# Fitting a nanobody to the surface of YybR

The surface this nanobody covers on YybR, a putative HTH-type transcriptional regulator from the PVC group, centres on a helical stretch where lysines lie among hydrophobic side chains. Strands, loops and the target's C-terminal tail lie nearby.

Target sequence: MQVSVFMTSPKPKVSVMKPESHRSPCPVACTLDLIGDKWTLLVVRDLALGKSHFSEFQKSPEGIATNILSNRLARLLEHGIVEKYPSETIPSREAYRLTKKGKTLKPILKSIFNWGLKYIEGTKPFDEMEQTS

Starting nanobody: QVQLQESGGGSVQAGGSLRLSCVASGSTSGLRLYDWYRQAPGKQRELVAGIYTNGNTNYGDFVKGRFTISRDNAKNTVYLQMDSLKPEDTAVYYCAAEILFGDSSEPDYWGHGTQVTVSS

A model of the two together, with the target as the first chain:
């Protein structure tokens, strides 16, 4: 967002960067490769709201398909953003939660939310969205 | 602007129980998560328990079923029931609260703390 983000090169790593499929070493590009699709940050949003089970993510109003949700949770697990823990409310089911690393995405979500609220017509504050049954 | 006020701390023998309360006041409609943290002398502050407004809870590993967090939405009050207390639970206990998508991974508001002392 700030001009200063783009005025300096990312510092080079001491060793060869080992990207799986990164387009460039730019941190913005690398971040978008991980979370820049339509669904990943919505799953993070739902986790930040306290949702923890697969079925809870499926019920979100954006309508994520089962195979997409499964894929996105797997990617979040792989990158240490999400972790599994035993469900206390549903025996034999696993629950998901944000890791400490995952919680560092909350300021990013806030910026996206605020920008959308300011510039995209028809969006609502989050508490008004929760009033819908 | 949110204010958090803890109460219910005190001294108790090992094996005893205490119930902490935290009353939230001010502009509370944006809060989504209430936490209890504790800090013993010379140690880092650590999460004890958290409760989301949807009722889901989270506990620090050391709790091992001994503490229960709960919430009364009508009173804007969060409770920590602490059972089977041990001397190592001696600490200042802080109520904390988070807005949805705060500016950091840390709580946005903090209470002043209440002392819990557990005698062996």
């Amino acid at each position: 967002m700030q001009v200063s983000v783009f005025m300096t090169s990312p510092k080079p790593k001491v060793s060869v960067m080992k990207p799986e499929s990164h387009r460039s070493p730019c941190p913005v590009a690398c971040t978008l490769d991980l979370i820049g699709d339509k669904w990943t940050l919505l799953v993070v949003r739902d986790l930040a709201l306290g949702k923890s089970h697969f079925s809870e993510f499926q019920k979100s109003p954006e309508g994520i398909a089962t195979n997409i949700l499964s894929n996105r949770l797997a990617r979040l697990l792989e990158h240490g953003i999400v972790e599994k823990y035993p469900s206390e409310t549903i025996p034999s089911r696993e629950a998901y939660r944000l890791t400490k690393k995952g919680k560092t995405l909350k300021p990013i979500l806030k910026s996206i939310f605020n920008w959308g609220l300011k510039y995209i017509e028809g969006t609502k504050p989050f508490d008004e969205m929760e009033q819908t049954s | 602007q949110v204010q958090l006020q803890e109460s219910g701390g005190g001294s108790v023998q090992a094996g005893g129980s205490l119930r902490l309360s935290c009353v939230a006041s001010g502009s509370t409609s944006g809060l989504r998560l209430y936490d209890w943290y504790r800090q013993a002398p010379g140690k880092q502050r650590e999460l004890v328990a958290g409760i989301y407004t949807n009722g889901n809870t989270n506990y620090g590993d050391f709790v091992k079923g001994r503490f229960t967090i709960s919430r009364d939405n009508a009173k804007n009050t969060v409770y920590l029931q602490m059972d089977s207390l041990k001397p190592e639970d001696t600490a200042v206990y802080y109520c904390a609260a988070e807005i949805l998508f705060g500016d950091s991974s840390e709580p946005d508001y903090w209470g002043h703390g209440t002392q819990v002392t557990v005698s062996s």

Structures and outcomes alike are computed: a prediction, not an assay, settles each verdict. Numbering is sequential along each chain and follows no antibody scheme.

At the start, the binder's CDR3 lies along target residues K103 to F113, CDR2 meets target L49, G50 and R97, and CDR1 reaches target E130. Every substitution is in the binder. Each mutant is made from, and compared with, the best design so far, called the reference.

## CDR3 and the helical face

Q: Does G102Q+S104G weaken or strengthen the binder's association with the target?

A: It is predicted to weaken it. In the reference, these CDR3 residues only graze the target, G102 at K106 and P107, and S104 at P107. The mutant cannot be placed reliably on the target, and the effects of its two substitutions cannot be separated.

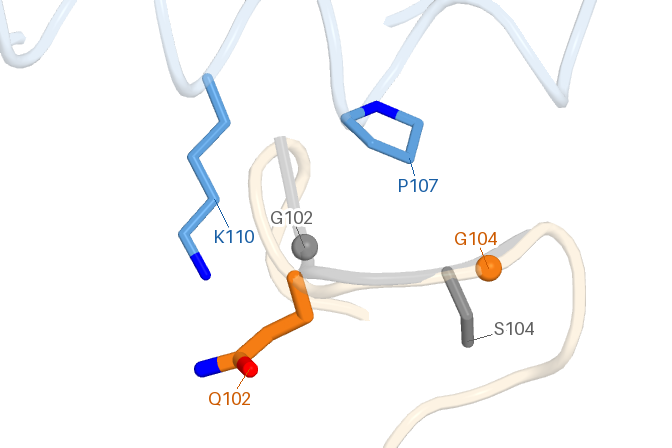
G102Q+S104G near target P107 and K110, with old side chains in gray, new ones in orange and target residues in blue. Here and below, any dashes link polar atoms that lie close in one sampled model; the text follows the consensus of the predictions, so the two can differ.

Q: Is complex formation favoured or disfavoured by G102L?

A: Disfavoured, in the prediction. Leucine adds a branched side chain where glycine skims target K106 and P107, and the binding pose becomes uncertain. The loop may need either glycine's small size or its unusual backbone freedom.

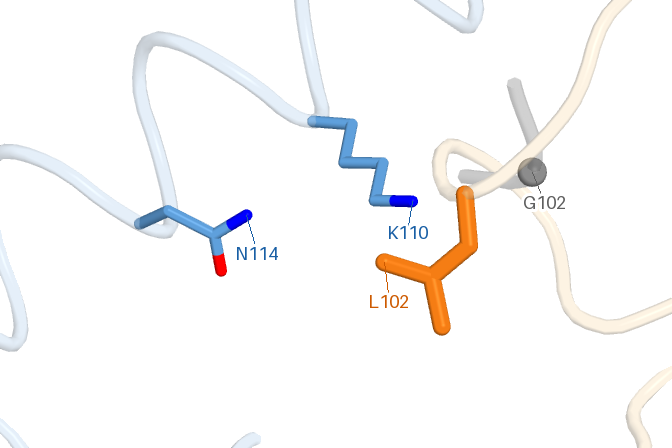
G102L laid onto the reference pose, near target K110 and N114.

## Across CDR2 and CDR3

Q: Suppose N58W+S105P is introduced. What happens to binding?

A: It is expected to improve, and this mutant becomes the reference. In CDR2, N58 hydrogen-bonds to target R97, whereas W58 rests against both Y85 and R97 on the target's strands. In CDR3, S105 lies against target K103, whereas P105 meets target K100 and T104. A broad indole ring suits tyrosine and arginine neighbours, and proline can stiffen a loop, but either substitution could account for the gain.

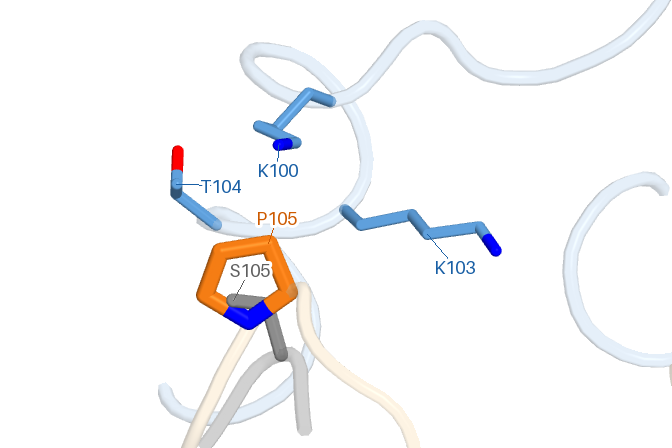
S105P with target K100, K103 and T104.

Q: How would you characterise the impact of F101E on the bound state?

A: The modelled bound state is greatly destabilised. F101 in CDR3 nestles against target L109, K110 and F113, while the glutamate mutant has no dependable pose. Despite the nearby lysines, a charge is probably a poor replacement for a ring on this hydrophobic patch.

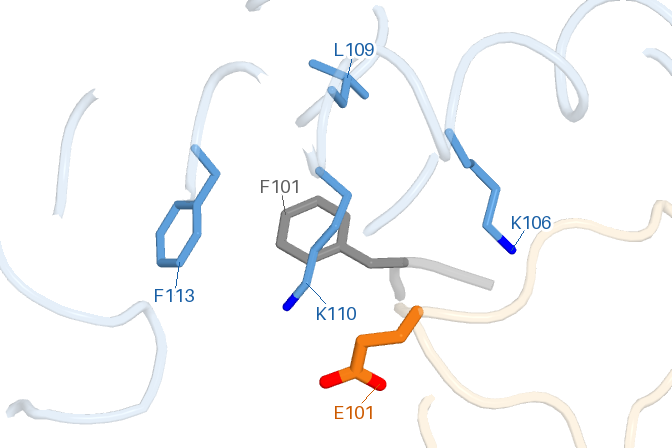
F101E with target K106, L109, K110 and F113.

Q: Is N56E worth keeping for binding purposes?

A: No, predicted binding declines sharply. N56 in CDR2 hydrogen-bonds to the backbone of target G50 and to target S52 and E56. In that arrangement, glutamate would remove a hydrogen-bond donor and bring like charges together. This is only an inference, since the mutant's placement is unresolved.

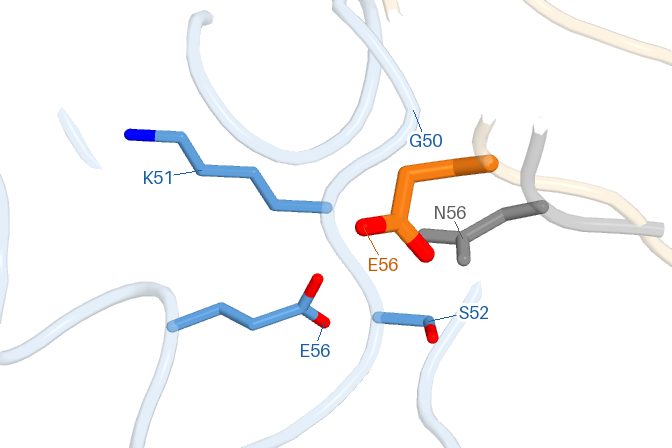
Binder N56E with target G50, K51, S52 and E56.

Q: Does Y52V+F101W weaken or strengthen the association?

A: It greatly weakens the computed association. Valine shortens the CDR2 side chain that covers target L49 and G50, while tryptophan enlarges the CDR3 ring facing target L109, K110 and F113. No trustworthy pose emerges, and this pair alone cannot tell us which change is responsible.

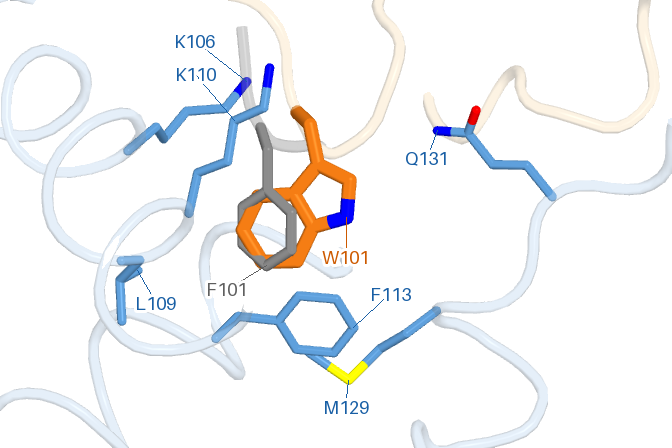
F101W with target K106, L109, K110, F113, M129 and Q131.

Q: Is complex formation favoured or disfavoured by G102D?

A: Strongly disfavoured, according to the prediction. An aspartate might seem suited to a position beside target K106, yet the mutant has no well-defined pose. As with leucine, giving up glycine may cost more than the side chain can return.

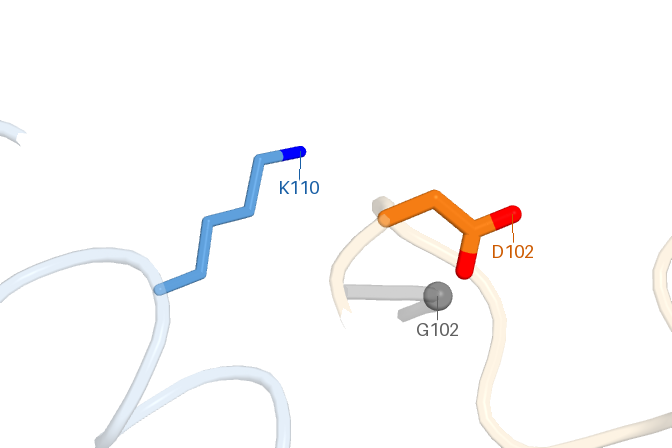
G102D laid onto the reference pose, near target K110.

Q: Suppose P105I is introduced. What happens to binding?

A: It is predicted to weaken considerably. P105 sits against target K100 and T104, and with isoleucine the complex is no longer modelled with confidence. Both residues are nonpolar, so proline's compact ring or its restraint on the CDR3 backbone may be what matters.

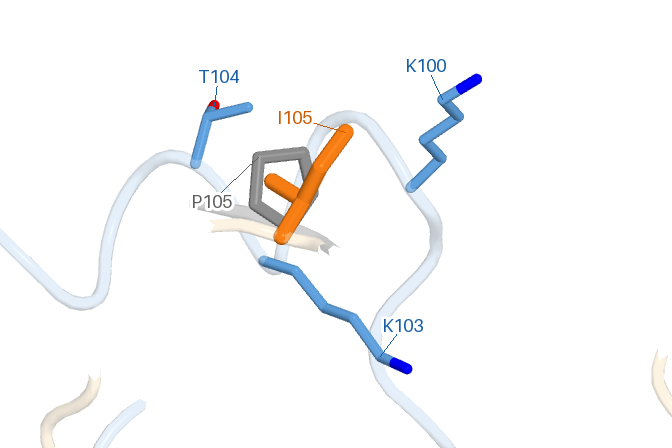
P105I with target K100, K103 and T104.

Q: How does F101W on its own affect the bound state?

A: The computed bound state is stabilised, and W101 joins the reference. Tryptophan meets the same target residues as phenylalanine, L109, K110 and F113, and plausibly covers them more fully. The gain comes even though binder Y52 loses its contact with target L49, and binder E98 and D103 lose their salt bridges to target K106 and K110. It also points to Y52V as the damaging half of the earlier pair.

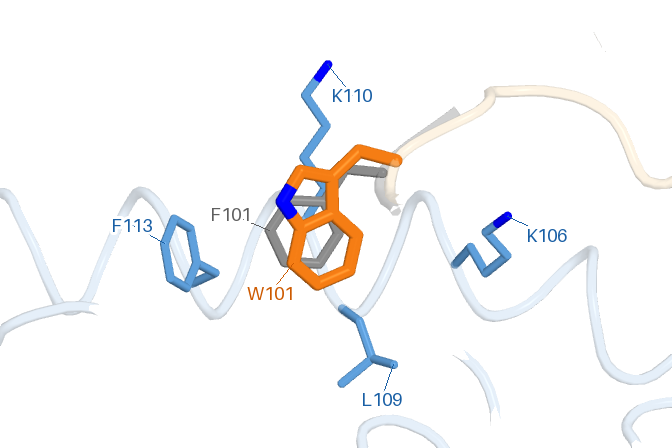
F101W with target K106, L109, K110 and F113.

Q: Is Y59R worth adopting?

A: Yes, predicted binding improves, and the mutant becomes the reference. Y59 in CDR2 simply leans on E88 in a target loop. R59 keeps that contact and adds a salt bridge and a backbone hydrogen bond to it, so charge pairing is a likely reason for the gain. Nearby, binder N56 still touches target S52 but no longer hydrogen-bonds to it.

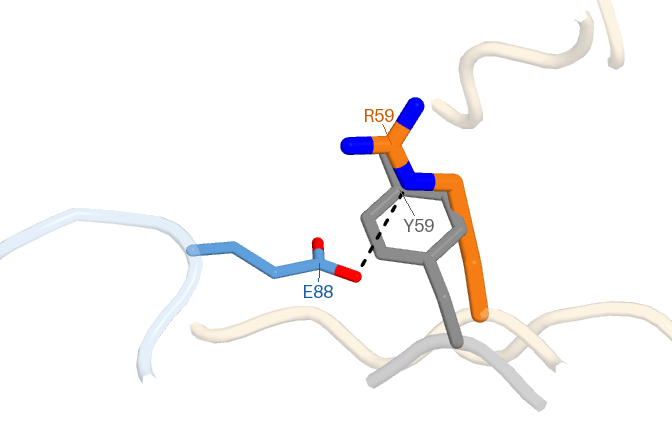
Y59R with target E88.

## The three CDRs and their target neighbours

Q: Does L33H+G102D weaken or strengthen the association?

A: It is predicted to weaken it greatly. L33 in CDR1 only brushes target K103, much as G102 brushes target K106 and P107, and the mutant gives no reliable contacts to compare. G102D is already very costly alone, so we learn little about histidine.

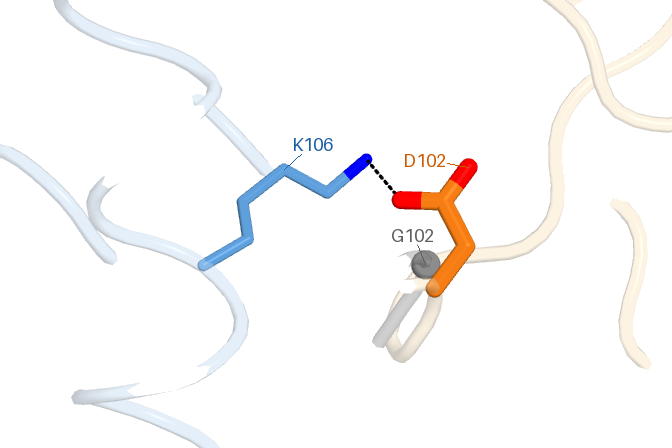
G102D with target K106.

Q: Is complex formation favoured or disfavoured by W58I+R59Y?

A: Strongly disfavoured in the model. I58 scarcely reaches target Y85 and R97, and Y59 gives up the salt bridge and backbone hydrogen bond to target E88. Contacts also shift elsewhere, including a regained salt bridge from binder R32 to target E130, without making up the loss. Undoing Y59R presumably explains part of the drop, and its size suggests that the large ring at binder position 58 matters too.

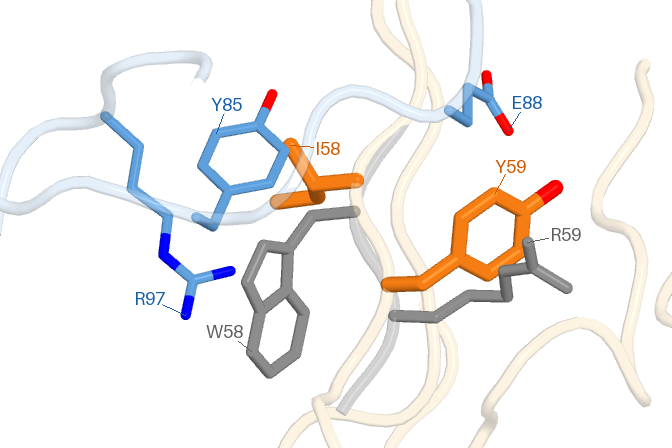
W58I+R59Y with target Y85, E88 and R97.

Q: Suppose N56E is introduced now that the reference carries W101 and R59. What happens?

A: Binding is again expected to weaken sharply. Here binder N56 touches target S52 and hydrogen-bonds to target E56 and the G50 backbone. Glutamate probably cannot take over that role, and no convincing alternative pose appears.

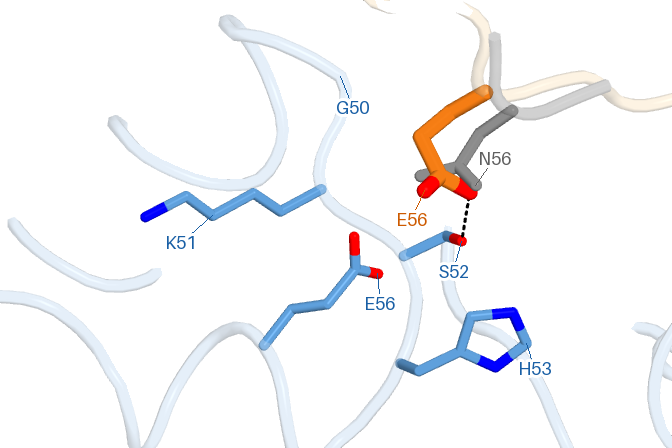
Binder N56E with target G50, K51, S52, H53 and E56.

Q: How would you characterise the impact of G102Y on the bound state?

A: The modelled bound state is greatly destabilised. A bulky ring replaces the glycine beside target K106 and P107, leaving the binder's position uncertain. Aliphatic, acidic and aromatic replacements all fare poorly, which suggests that the loss of glycine is the common problem.

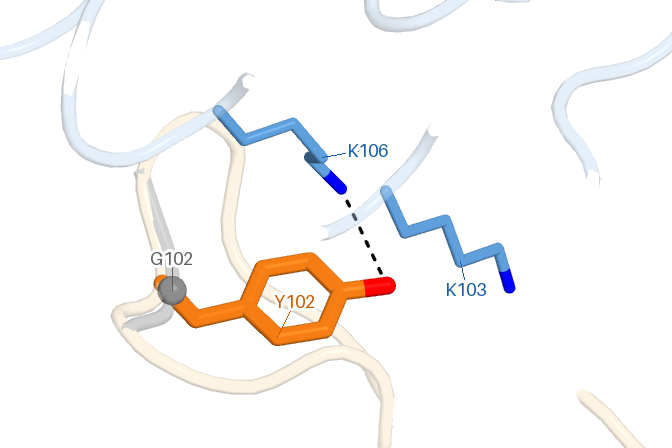
G102Y with target K103 and K106.

Q: Is G102A worth keeping?

A: No, predicted binding declines. Alanine makes the same glancing contact with target K106 and P107 as glycine, so the contacts do not explain the loss. That even a methyl group carries a cost fits the idea that this CDR3 backbone needs glycine.

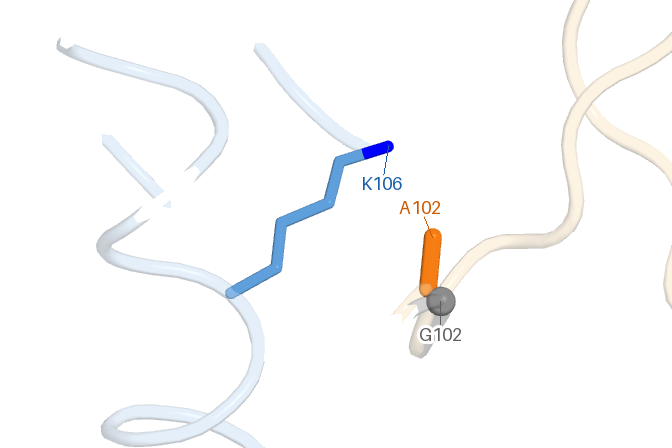
G102A with target K106.

Q: Does R32Y weaken or strengthen the association?

A: It weakens the computed association. R32 in CDR1 hydrogen-bonds to the backbone of target E128. Tyrosine instead settles against target L49 and F126, while binder L100 loses touch with target M129. A long, positive hydrogen-bond donor may suit the target's acidic tail better than a ring does.

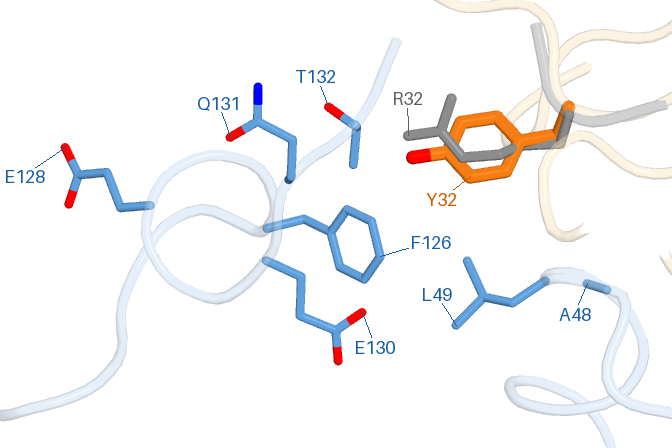
R32Y with target A48, L49, F126, E128, E130, Q131 and T132.

Q: Is complex formation favoured or disfavoured by L100F+G102Y?

A: The prediction strongly disfavours it. F100 in CDR3 keeps leucine's contacts with target A48 and L49, trades target M129 for F126, and loses a backbone hydrogen bond to target K106. Y102 still only skims target K106 and P107. Elsewhere, binder R32 loses its bond to target E128, although binder W101 reaches target F126 and binder D103 regains its salt bridge to target K110. G102Y alone causes a large drop, so the effect of L100F remains unknown.

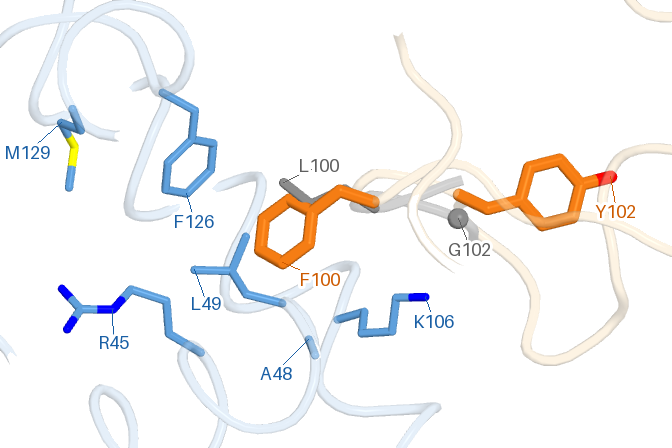
L100F+G102Y with target R45, A48, L49, K106, F126 and M129.

Q: Suppose N56E+I99L is introduced. What happens to binding?

A: It is predicted to improve, and both substitutions enter the reference. Binder E56 takes different partners from asparagine, lying against target S52, H53, S87, T89 and A95. It hydrogen-bonds to target H53, S87, T89 and the E88 backbone, groups well suited to a carboxylate. Binder T53 and N54 also gain hydrogen bonds, to the target's L49 backbone and S52 respectively.

In CDR3, L99 makes the same backbone hydrogen bond to target K106 as isoleucine. N56E alone fares very badly on the same reference, so it appears to depend on I99L, though the contacts do not show why. I99L is never tested alone.

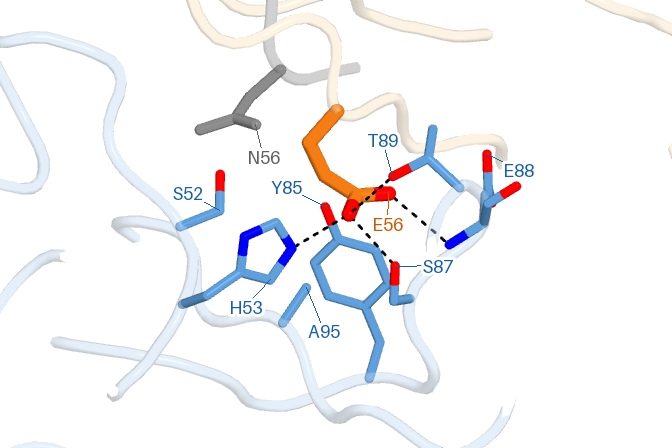
N56E with target S52, H53, Y85, S87, E88, T89 and A95.

## The whole interface

The best design overall carries N56E+N58W+Y59R+I99L+F101W+S105P. Its interface is confidently modelled, and it is predicted to bind far better than the starting nanobody.

Final sequence: QVQLQESGGGSVQAGGSLRLSCVASGSTSGLRLYDWYRQAPGKQRELVAGIYTNGETWRGDFVKGRFTISRDNAKNTVYLQMDSLKPEDTAVYYCAAELLWGDSPEPDYWGHGTQVTVSS

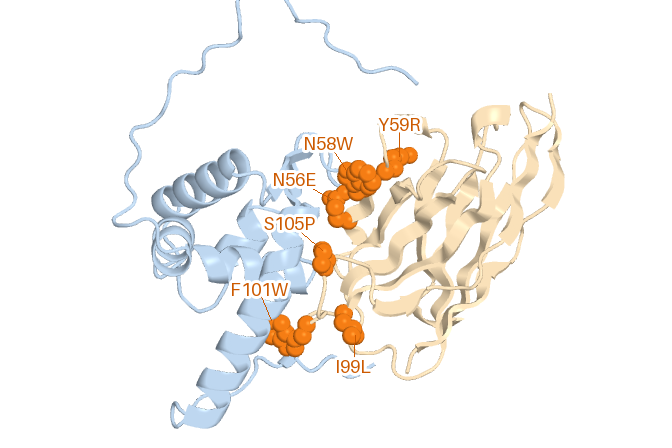
The whole final complex, with the target in pale blue, the binder in pale orange and side chains that differ from the start as orange spheres.

On YybR's helical face, the predictions favour a large aromatic at binder position 101, with tryptophan preferred against target L109, K110 and F113. They also favour glycine at binder position 102 and proline over isoleucine at 105. Binder L100 covers target A48, L49 and M129, while the binder's acidic E98, D103 and E106 pair with target lysines, although no mutant tests those charges directly.

Along the target's strands and loops, the predictions favour binder W58 against target Y85 and R97, a positive R59 beside target E88, tyrosine over valine at binder position 52, and R32 reaching the target's tail. Glutamate at binder position 56 suits the polar site around target H53, S87 and T89, but only in the company of I99L.

The predictions argue against replacing binder G102, putting an acid at position 101, shrinking the aromatic side chains at 52 or, less certainly, 58, and introducing N56E by itself.